The target was a DUF1934 domain-containing protein from Eubacteriales, and the sequence used may represent a single domain of it. Its site comprised the face of several β-strands, a short helical segment and neighbouring loops.

Target sequence: MGRKILLRIRGSRLDRDGKSNTMELITEGHLSEKDGIYYIEYEESRISGMEGVKNLISVREDKVSMQRSGSRPDRFLFEQGKKYMSSYQTSCGALQMGIYPIEVTHEMGENQGQVDLKYQLDIGGRHTGTGELELFYS

Starting binder, a 117-residue nanobody (VHH): QLQLVESGGGLVQAGGSLRLSCTASGSKLIMGWFRQGPGKEREFVASIDTFSGTTYYVDSVKGRFTISRDNAKNTLYLQMNSLKSEDTAVYYCAARQNPLIPLFDHWGKGTRVTVSS

Folding the sequences together gives this model.
């Protein structure tokens, strides 16, 4: 269990029709570090639709991973310039999600830090647009 | 890509009922309803996991509102019974399509519900 932190999670999406959405969540989490790898843990709430699901974000020099536990044990990997495929459950059954990170940057410190992800997203083999995910902690 | 269109809002007397609908196509993890009353921040009302069918409600609507979904019609419903003046708000349909973001990432334009006493 790591140090309690305040997380600000900002998500943005821009599709090919020019529509974008920016959303922000402020929540509590925990930060830990082992062997140069930073770990951010937080729990989802009712407003995300996955109450009780725990998220573990691992931040390495060249990779960021997002791993969930509980009823939806998904794992997503971000390495700049490399496409990774993940499977997840939807209203239409299990679908393949392709993540192609354009930018994976981070600055991690004991007292505060930031993770920035920009990626292209394919769902069910169809390009759905460009997404951005920014995490700030303090 | 994912478009959410609400309908069913209107003027209703306290104690009455309304049923909101939201049409959406495409894959979604979670669907839900939020509302924004006059001078207030947007608040969560109810959600449904599209795979398991699990539902959640804010305490103030439990027992009065029911969220449901018709998979064949790609339609989300909010049945609102025993309406109170404090239920007056613009109601928004929302969906979480992107599992990476811990937020609803698609929103409708809203439908107005006015409850008169």
């Amino acid at each position: 269990m790591g140090r309690k932190i305040l997380l600000r999670i900002r998500g943005s999406r821009l599709d090919r029709d020019g529509k974008s959405n920016t959303m922000e969540l402020i929540t509590e989490g925990h930060l830990s570090e082992k062997d140069g790898i930073y770990y951010i843990e937080y729990e989802e709430s009712r407003i995300s639709g996955m109450e009780g699901v725990k998220n573990l974000i691992s931040v390495r020099e060249d990779k960021v991973s997002m791993q969930r536990s509980g009823s939806r044990p998904d794992r997503f990997l971000f390495e700049q310039g490399k496409k990774y495929m993940s499977s997840y459950q939807t209203s239409c059954g299990a679908l393949q999600m392709g993540i192609y990170p354009i930018e994976v940057t981070h600055e991690m410190g004991e007292n505060q830090g930031q993770v920035d992800l920009k990626y292209q997203l394919d769902i069910g083999g169809r390009h759905t647009g460009t997404g951005e995910l920014e995490l700030f902690y303090s | 890509q994912l478009q959410l269109v609400e309908s069913g809002g209107g003027l209703v007397q306290a104690g009455g009922s309304l049923r909101l609908s939201c049409t959406a196509s495409g894959s979604k993890l979670i669907m839900g309803w939020f509302r924004q009353g006059p001078g207030k921040e947007r608040e969560f009302v109810a959600s449904i996991d599209t795979f398991s069918g699990t539902t959640y409600y804010v305490d103030s609507v439990k027992g009065r509102f029911t969220i449901s979904r018709d998979n064949a019609k790609n339609t989300l419903y909010l049945q609102m019974n025993s309406l109170k003046s404090e239920d007056t708000a613009v109601y928004y349909c929302a969906a979480r399509q992107n599992p990476l973001i811990p937020l609803f990432d698609h929103w409708g334009k809203g439908t107005r519900v006015t409850v008169s006493s």

Residues were numbered sequentially along each chain, without an antibody numbering scheme. All structures and outcomes described here were model predictions, and none was measured experimentally. Each step made substitutions in the baseline, the best binder up to that point, and was compared with it.

In step 1, the F51Y/R96Q variant was predicted to bind worse than the starting design. It added a hydroxyl in the second complementarity-determining region (CDR2) and removed a positive charge from CDR3. Neither design could be placed reliably on the target, so contacts could not explain the result.

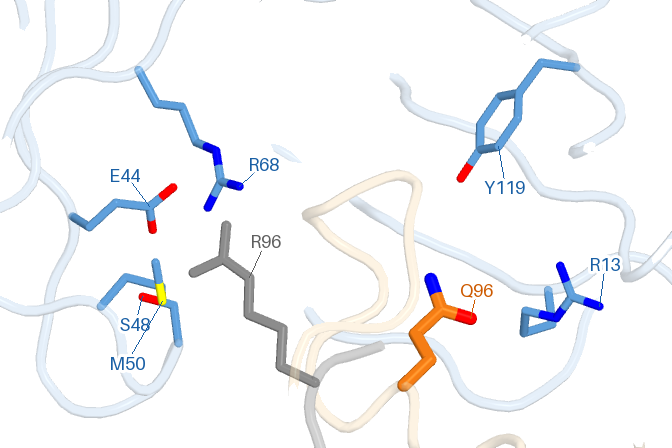
Binder substitution R96Q (old side chain gray, new orange) is shown with target residues (blue) including Glu44, Ser48, Met50 and Arg68. Here and below, any dashes link polar atoms that lie close in one sampled model; the discussion ignores those that don't recur across predictions.

In step 2, D105T lowered predicted affinity. A carboxylate near the end of CDR3 became a neutral, β-branched side chain, and the binding geometry remained uncertain.

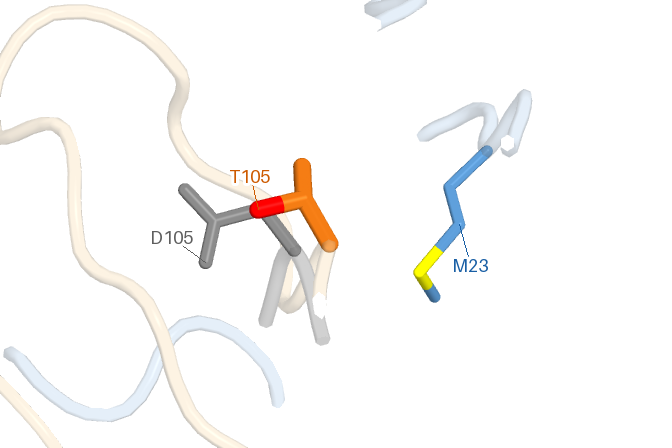
D105T is shown with target Met23.

In step 3, P99I with F104Y was predicted to reduce affinity. CDR3 lost the backbone constraint of a proline and gained a phenolic hydroxyl, two effects that could not be separated.

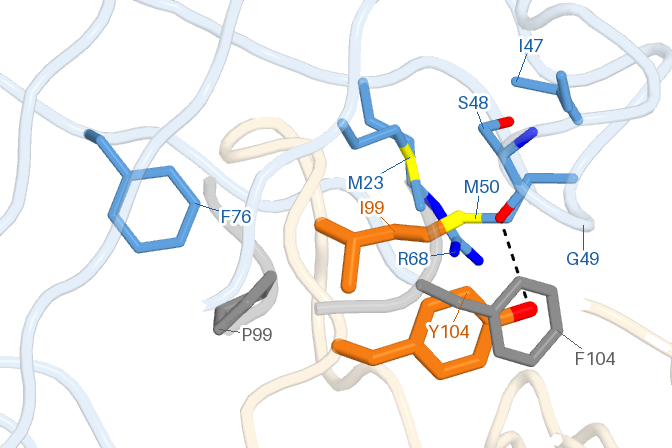
P99I and F104Y are shown with target Ile47, Ser48, Gly49, Arg68 and Phe76.

The G26I and F104H substitutions of step 4 reduced computed affinity. They replaced a flexible CDR1 glycine with a bulky residue and made a CDR3 ring smaller and more polar, without yielding a dependable pose.

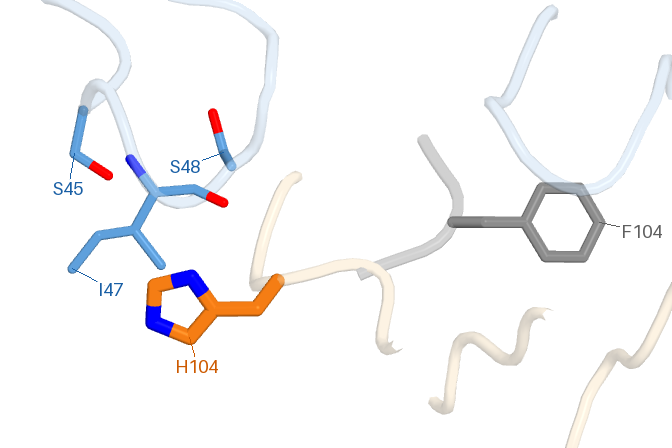
F104H is shown with target Ser45, Ile47 and Ser48, with the earlier binder superposed on the variant's pose.

For the D49W/L100K variant of step 5, modelled binding was worse. A large aromatic replaced a CDR2 acid and a charged residue replaced a CDR3 hydrophobe, but the interface was too uncertain to interpret.

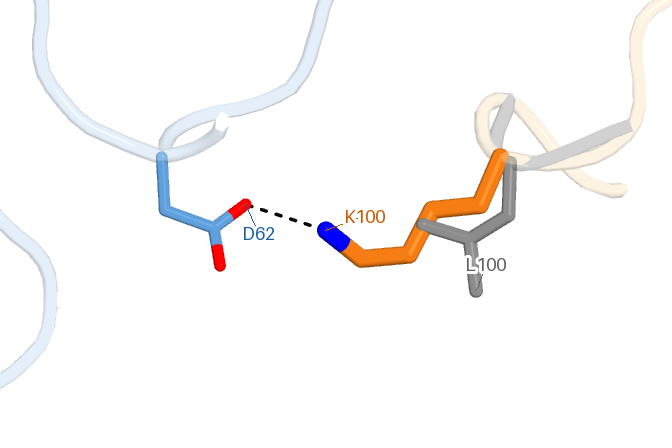
L100K is shown with target Asp62, with the earlier binder superposed on the variant's pose.

In step 6, Y56H with P102K lowered predicted affinity. The pair shrank an aromatic residue just beyond CDR2 and exchanged a rigid CDR3 proline for a flexible cation. No contacts could be assigned with confidence.

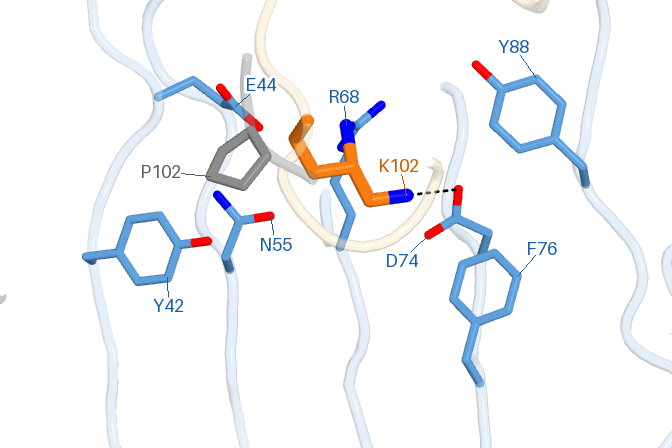
P102K is shown with target Tyr42, Glu44, Arg68 and Phe76.

In step 7, S27G with D49S was predicted to reduce affinity. Removing a CDR1 side chain and a CDR2 charge left the pose unresolved, and the starting design remained the baseline.

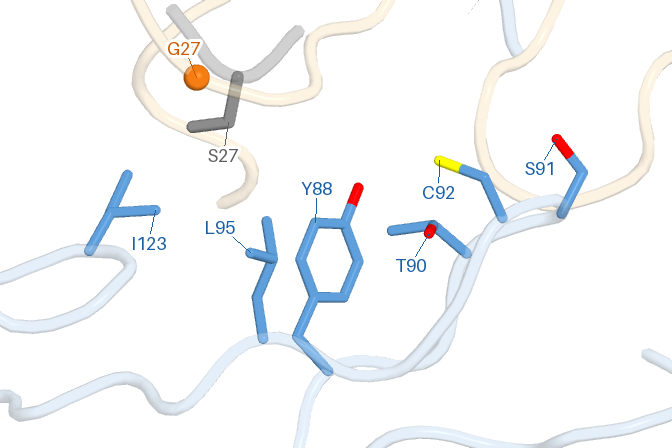
S27G is shown with target Tyr88, Thr90, Ser91 and Leu95.

The I30A and L100I substitutions of step 8 enhanced predicted affinity, and both were carried forward. The binder now adopted a defined pose. Its Ala30, in CDR1, lay against target Gly49, while its Ile100 sat among target Phe76, Phe78, Met97, Ile99 and Tyr119, a largely hydrophobic patch on the strands. The smaller alanine may have permitted a closer approach, and isoleucine may have fitted the patch better than leucine, but neither was tested alone.

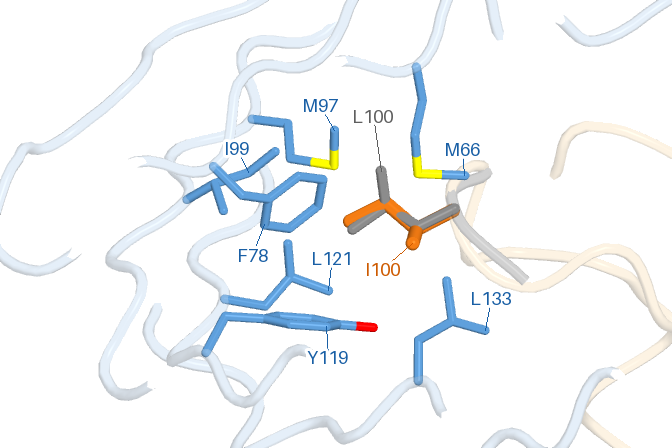
L100I is shown with target Met66, Phe78, Met97, Ile99 and Tyr119.

In step 9, the A30G/F104Y variant was predicted to bind far worse than this baseline, and the defined pose was lost. Binder Ala30 had touched target Gly49, and binder Phe104 had covered target Ile47, Ser48 and Gly49. Both substitutions therefore affected the region around the short helix, where losing a methyl group or adding a hydroxyl could have disturbed a close fit.

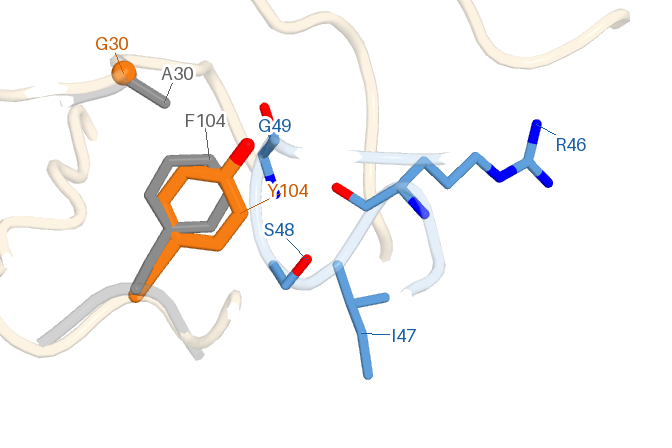
A30G and F104Y, superposed on the baseline pose, are shown with target Arg46, Ile47, Ser48 and Gly49.

In step 10, P99V with F104Y greatly lowered predicted affinity and left no reliable pose. Binder Pro99 had rested against target Phe76, Tyr88 and Met97, with its backbone hydrogen-bonded to target Arg68. Valine may have supported that loop shape poorly. However, F104Y was also present in the unfavorable steps 3 and 9 and could have contributed each time.

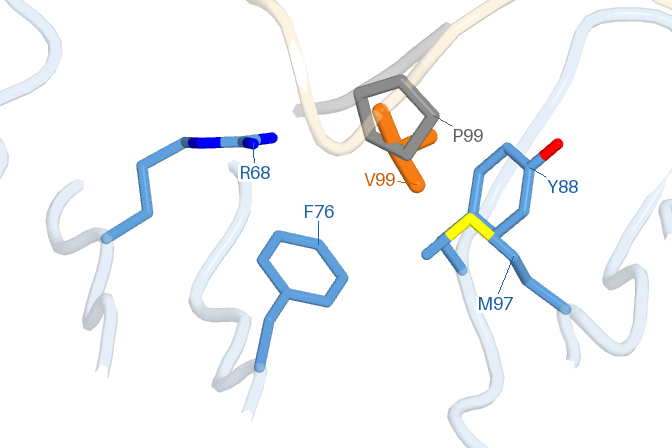
P99V, superposed on the baseline pose, is shown with target Arg68, Phe76, Tyr88 and Met97.

In step 11, S27R with I100Y was predicted to reduce affinity sharply, and the binder's placement became uncertain. Binder Ser27 had lain against target Thr90 and Leu95, while binder Ile100 had occupied the hydrophobic patch. Both replacements were larger, so crowding at either site was plausible, as was a cost of burying the tyrosine hydroxyl.

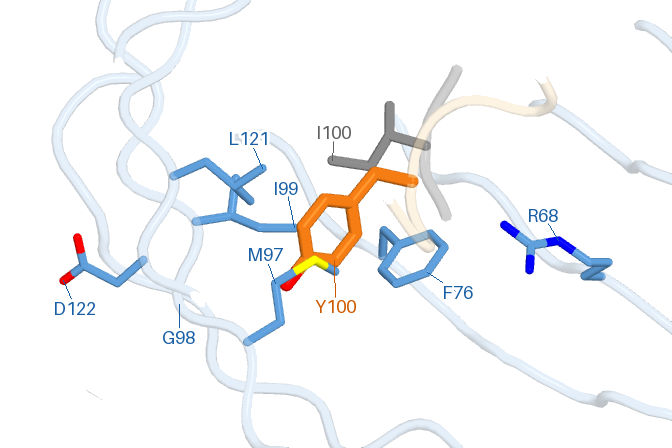
I100Y, superposed on the baseline pose, is shown with target Phe76, Met97, Ile99 and Leu121.

The F51S substitution of step 12 was roughly neutral for predicted affinity and was not retained. Binder Phe51 had contacted target Arg72 and Gln89, whereas serine only grazed that arginine. The ring apparently contributed little net benefit in this background.

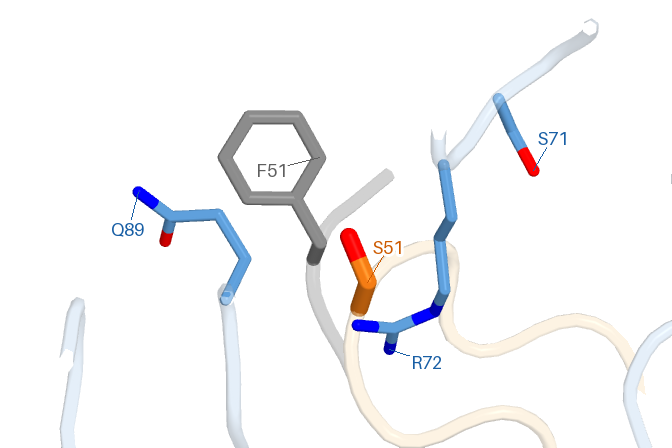
F51S is shown with target Ser71, Arg72 and Gln89.

For the T50W/N98D variant of step 13, modelled binding was far better, and it became the baseline. Binder Asn98 had scarcely reached target Tyr119 and Leu121. Aspartate packed against both, hydrogen-bonded to the tyrosine and formed a salt bridge with target Arg13. In contrast, binder Thr50 had hydrogen-bonded to target Arg72 and touched target Ser91, while tryptophan made no persistent contact.

Elsewhere, binder Arg96 gained a hydrogen bond to target Ser48 and binder Asp105 reached target Arg13, while binder Leu29 lost its contacts with target Arg72. The new charge pair beside the hydrophobic patch offered a plausible explanation, although no variant separated N98D from T50W.

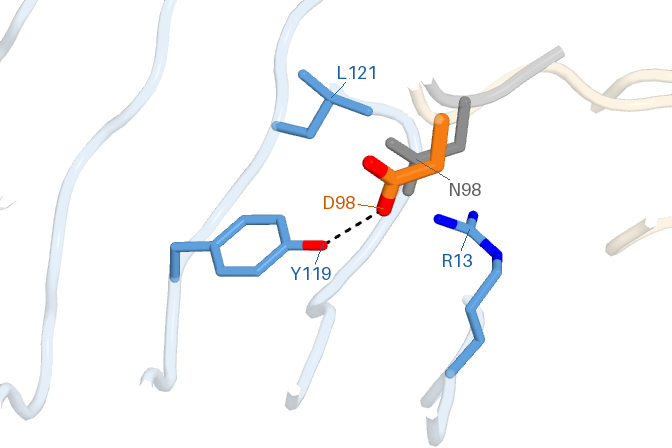
N98D is shown with target Arg13, Tyr119 and Leu121.

In step 14, F51S raised predicted affinity and was kept. Binder Phe51 had rested on target Thr90, and serine only brushed target Arg72, Thr90 and Ser91. The gains lay at target Tyr88, which acquired packing from binder Ser27 and hydrogen bonds with the backbones of binder Lys28 and Gln97. Binder Arg96 lost a hydrogen bond to target Ser48, and binder Ile100 lost contact with target Met66. Removing the ring may have let the loops settle differently, but the neutral result of step 12 suggested that any such benefit depended on the T50W/N98D background.

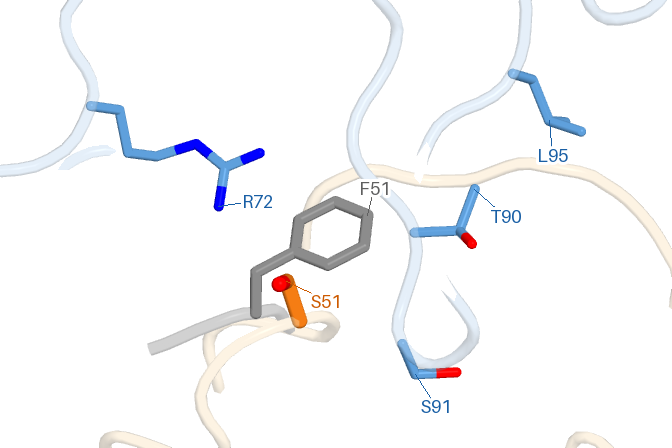
F51S is shown with target Arg72, Thr90, Ser91 and Leu95.

In step 15, K28S with T54S was predicted to leave affinity about unchanged, and the pair was not adopted. The backbone of binder residue 28 exchanged its hydrogen bond to target Tyr88 for bonds to target Ser91. Other contacts with that tyrosine were lost as new ones formed with target Ser71, Cys92 and Met97, so gains and losses probably offset each other. Binder residue 54 had no stable target contact in either form.

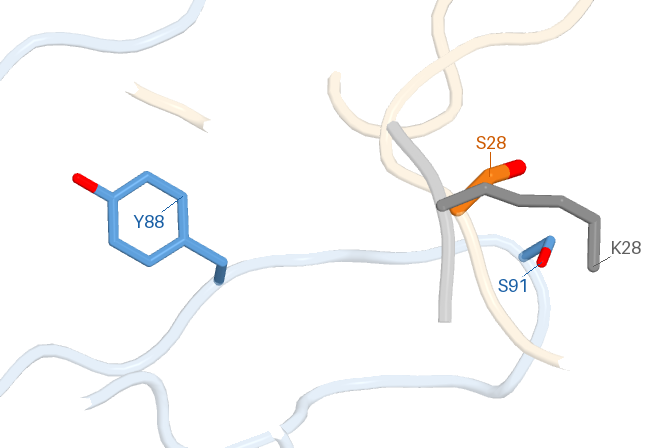
K28S is shown with target Tyr88 and Ser91.

The P102K substitution of step 16 strongly reduced predicted affinity. Binder Pro102 had nestled against target Ile9, Leu25, Tyr42 and Glu44. Lysine instead lay against target Met50 and Arg68, bringing two positive charges together, and CDR1 lost contacts with target Tyr88 and Met50. Lost packing, repulsion and a less constrained loop could all have contributed.

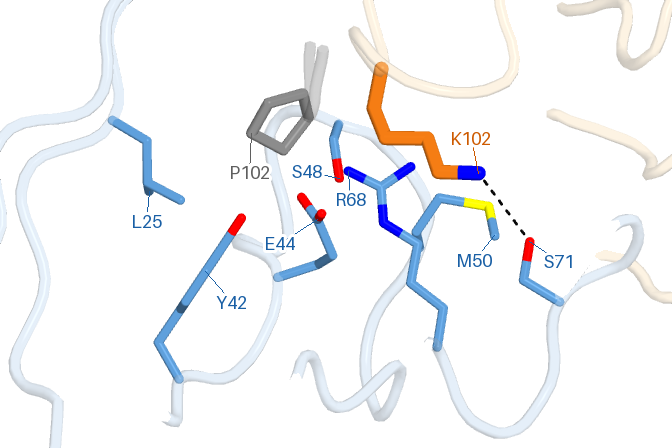
P102K is shown with target Leu25, Tyr42, Glu44, Met50 and Arg68.

In step 17, the R96F/D98G variant was predicted to bind far worse, and its pose differed. Binder Arg96 had formed a salt bridge with target Glu44 and a hydrogen bond to the backbone of target Ser48, despite lying near target Arg68. Binder Asp98 had engaged target Arg13 and Tyr119. Afterwards, the phenylalanine leaned on target Arg13 and the glycine hardly reached target Met23. Losing both salt bridges probably destabilized the original pose, though their separate contributions were unknown.

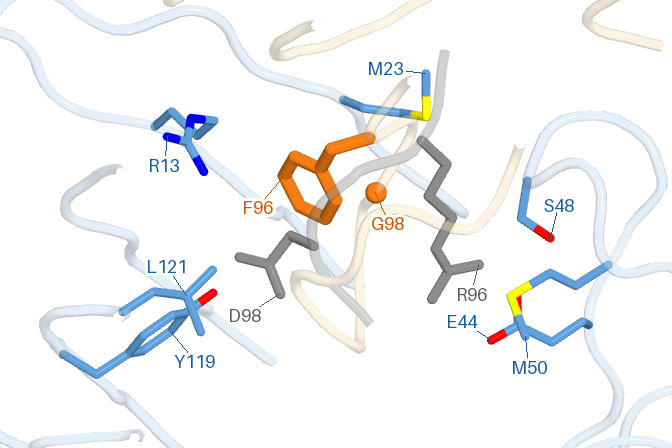
R96F and D98G are shown with target Arg13, Met23, Glu44, Ser48 and Tyr119.

The best design overall came from step 14 and carried I30A, T50W, F51S, N98D and L100I. It was predicted to bind far better than the starting design, through a confidently modelled interface.

Final sequence: QLQLVESGGGLVQAGGSLRLSCTASGSKLAMGWFRQGPGKEREFVASIDWSSGTTYYVDSVKGRFTISRDNAKNTLYLQMNSLKSEDTAVYYCAARQDPIIPLFDHWGKGTRVTVSS

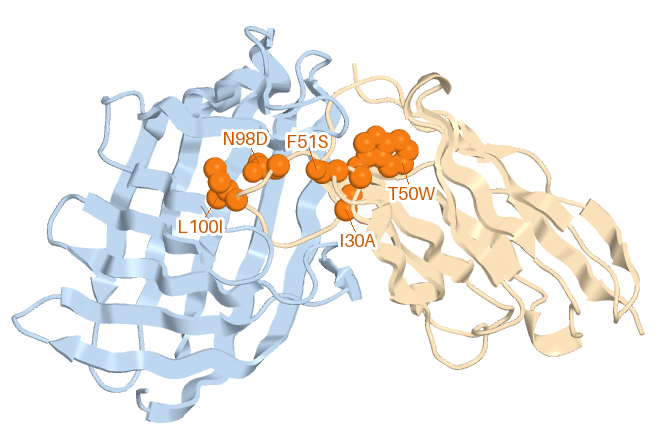
The final complex is shown with the target in pale blue, the binder in pale orange and the side chains that differ from the start as orange spheres.

Overall, the predictions favored an interface carried mainly by CDR3, with hydrophobic packing flanked by complementary charges. In the binder, this meant isoleucine at 100 for the patch around target Phe76 and Phe78, prolines at 99 and 102 against the strands, and phenylalanine at 104 over the short helix. An acid at binder position 98 matched target Arg13, and arginine at binder position 96 matched target Glu44. Outside CDR3, the favored binder had small side chains, alanine at 30 and serine at 51 (the latter helpful only alongside T50W/N98D), with CDR1 contacting target Tyr88.

The clearest feature to avoid was lysine at binder position 102, near target Arg68, and threonine at binder position 105 was also disfavored in the starting background. On the less direct evidence of paired substitutions, the predictions also argued against giving the binder tyrosine at 100 or 104, arginine at 27 or glycine at 30, replacing its Pro99, or removing its charges at 96 and 98.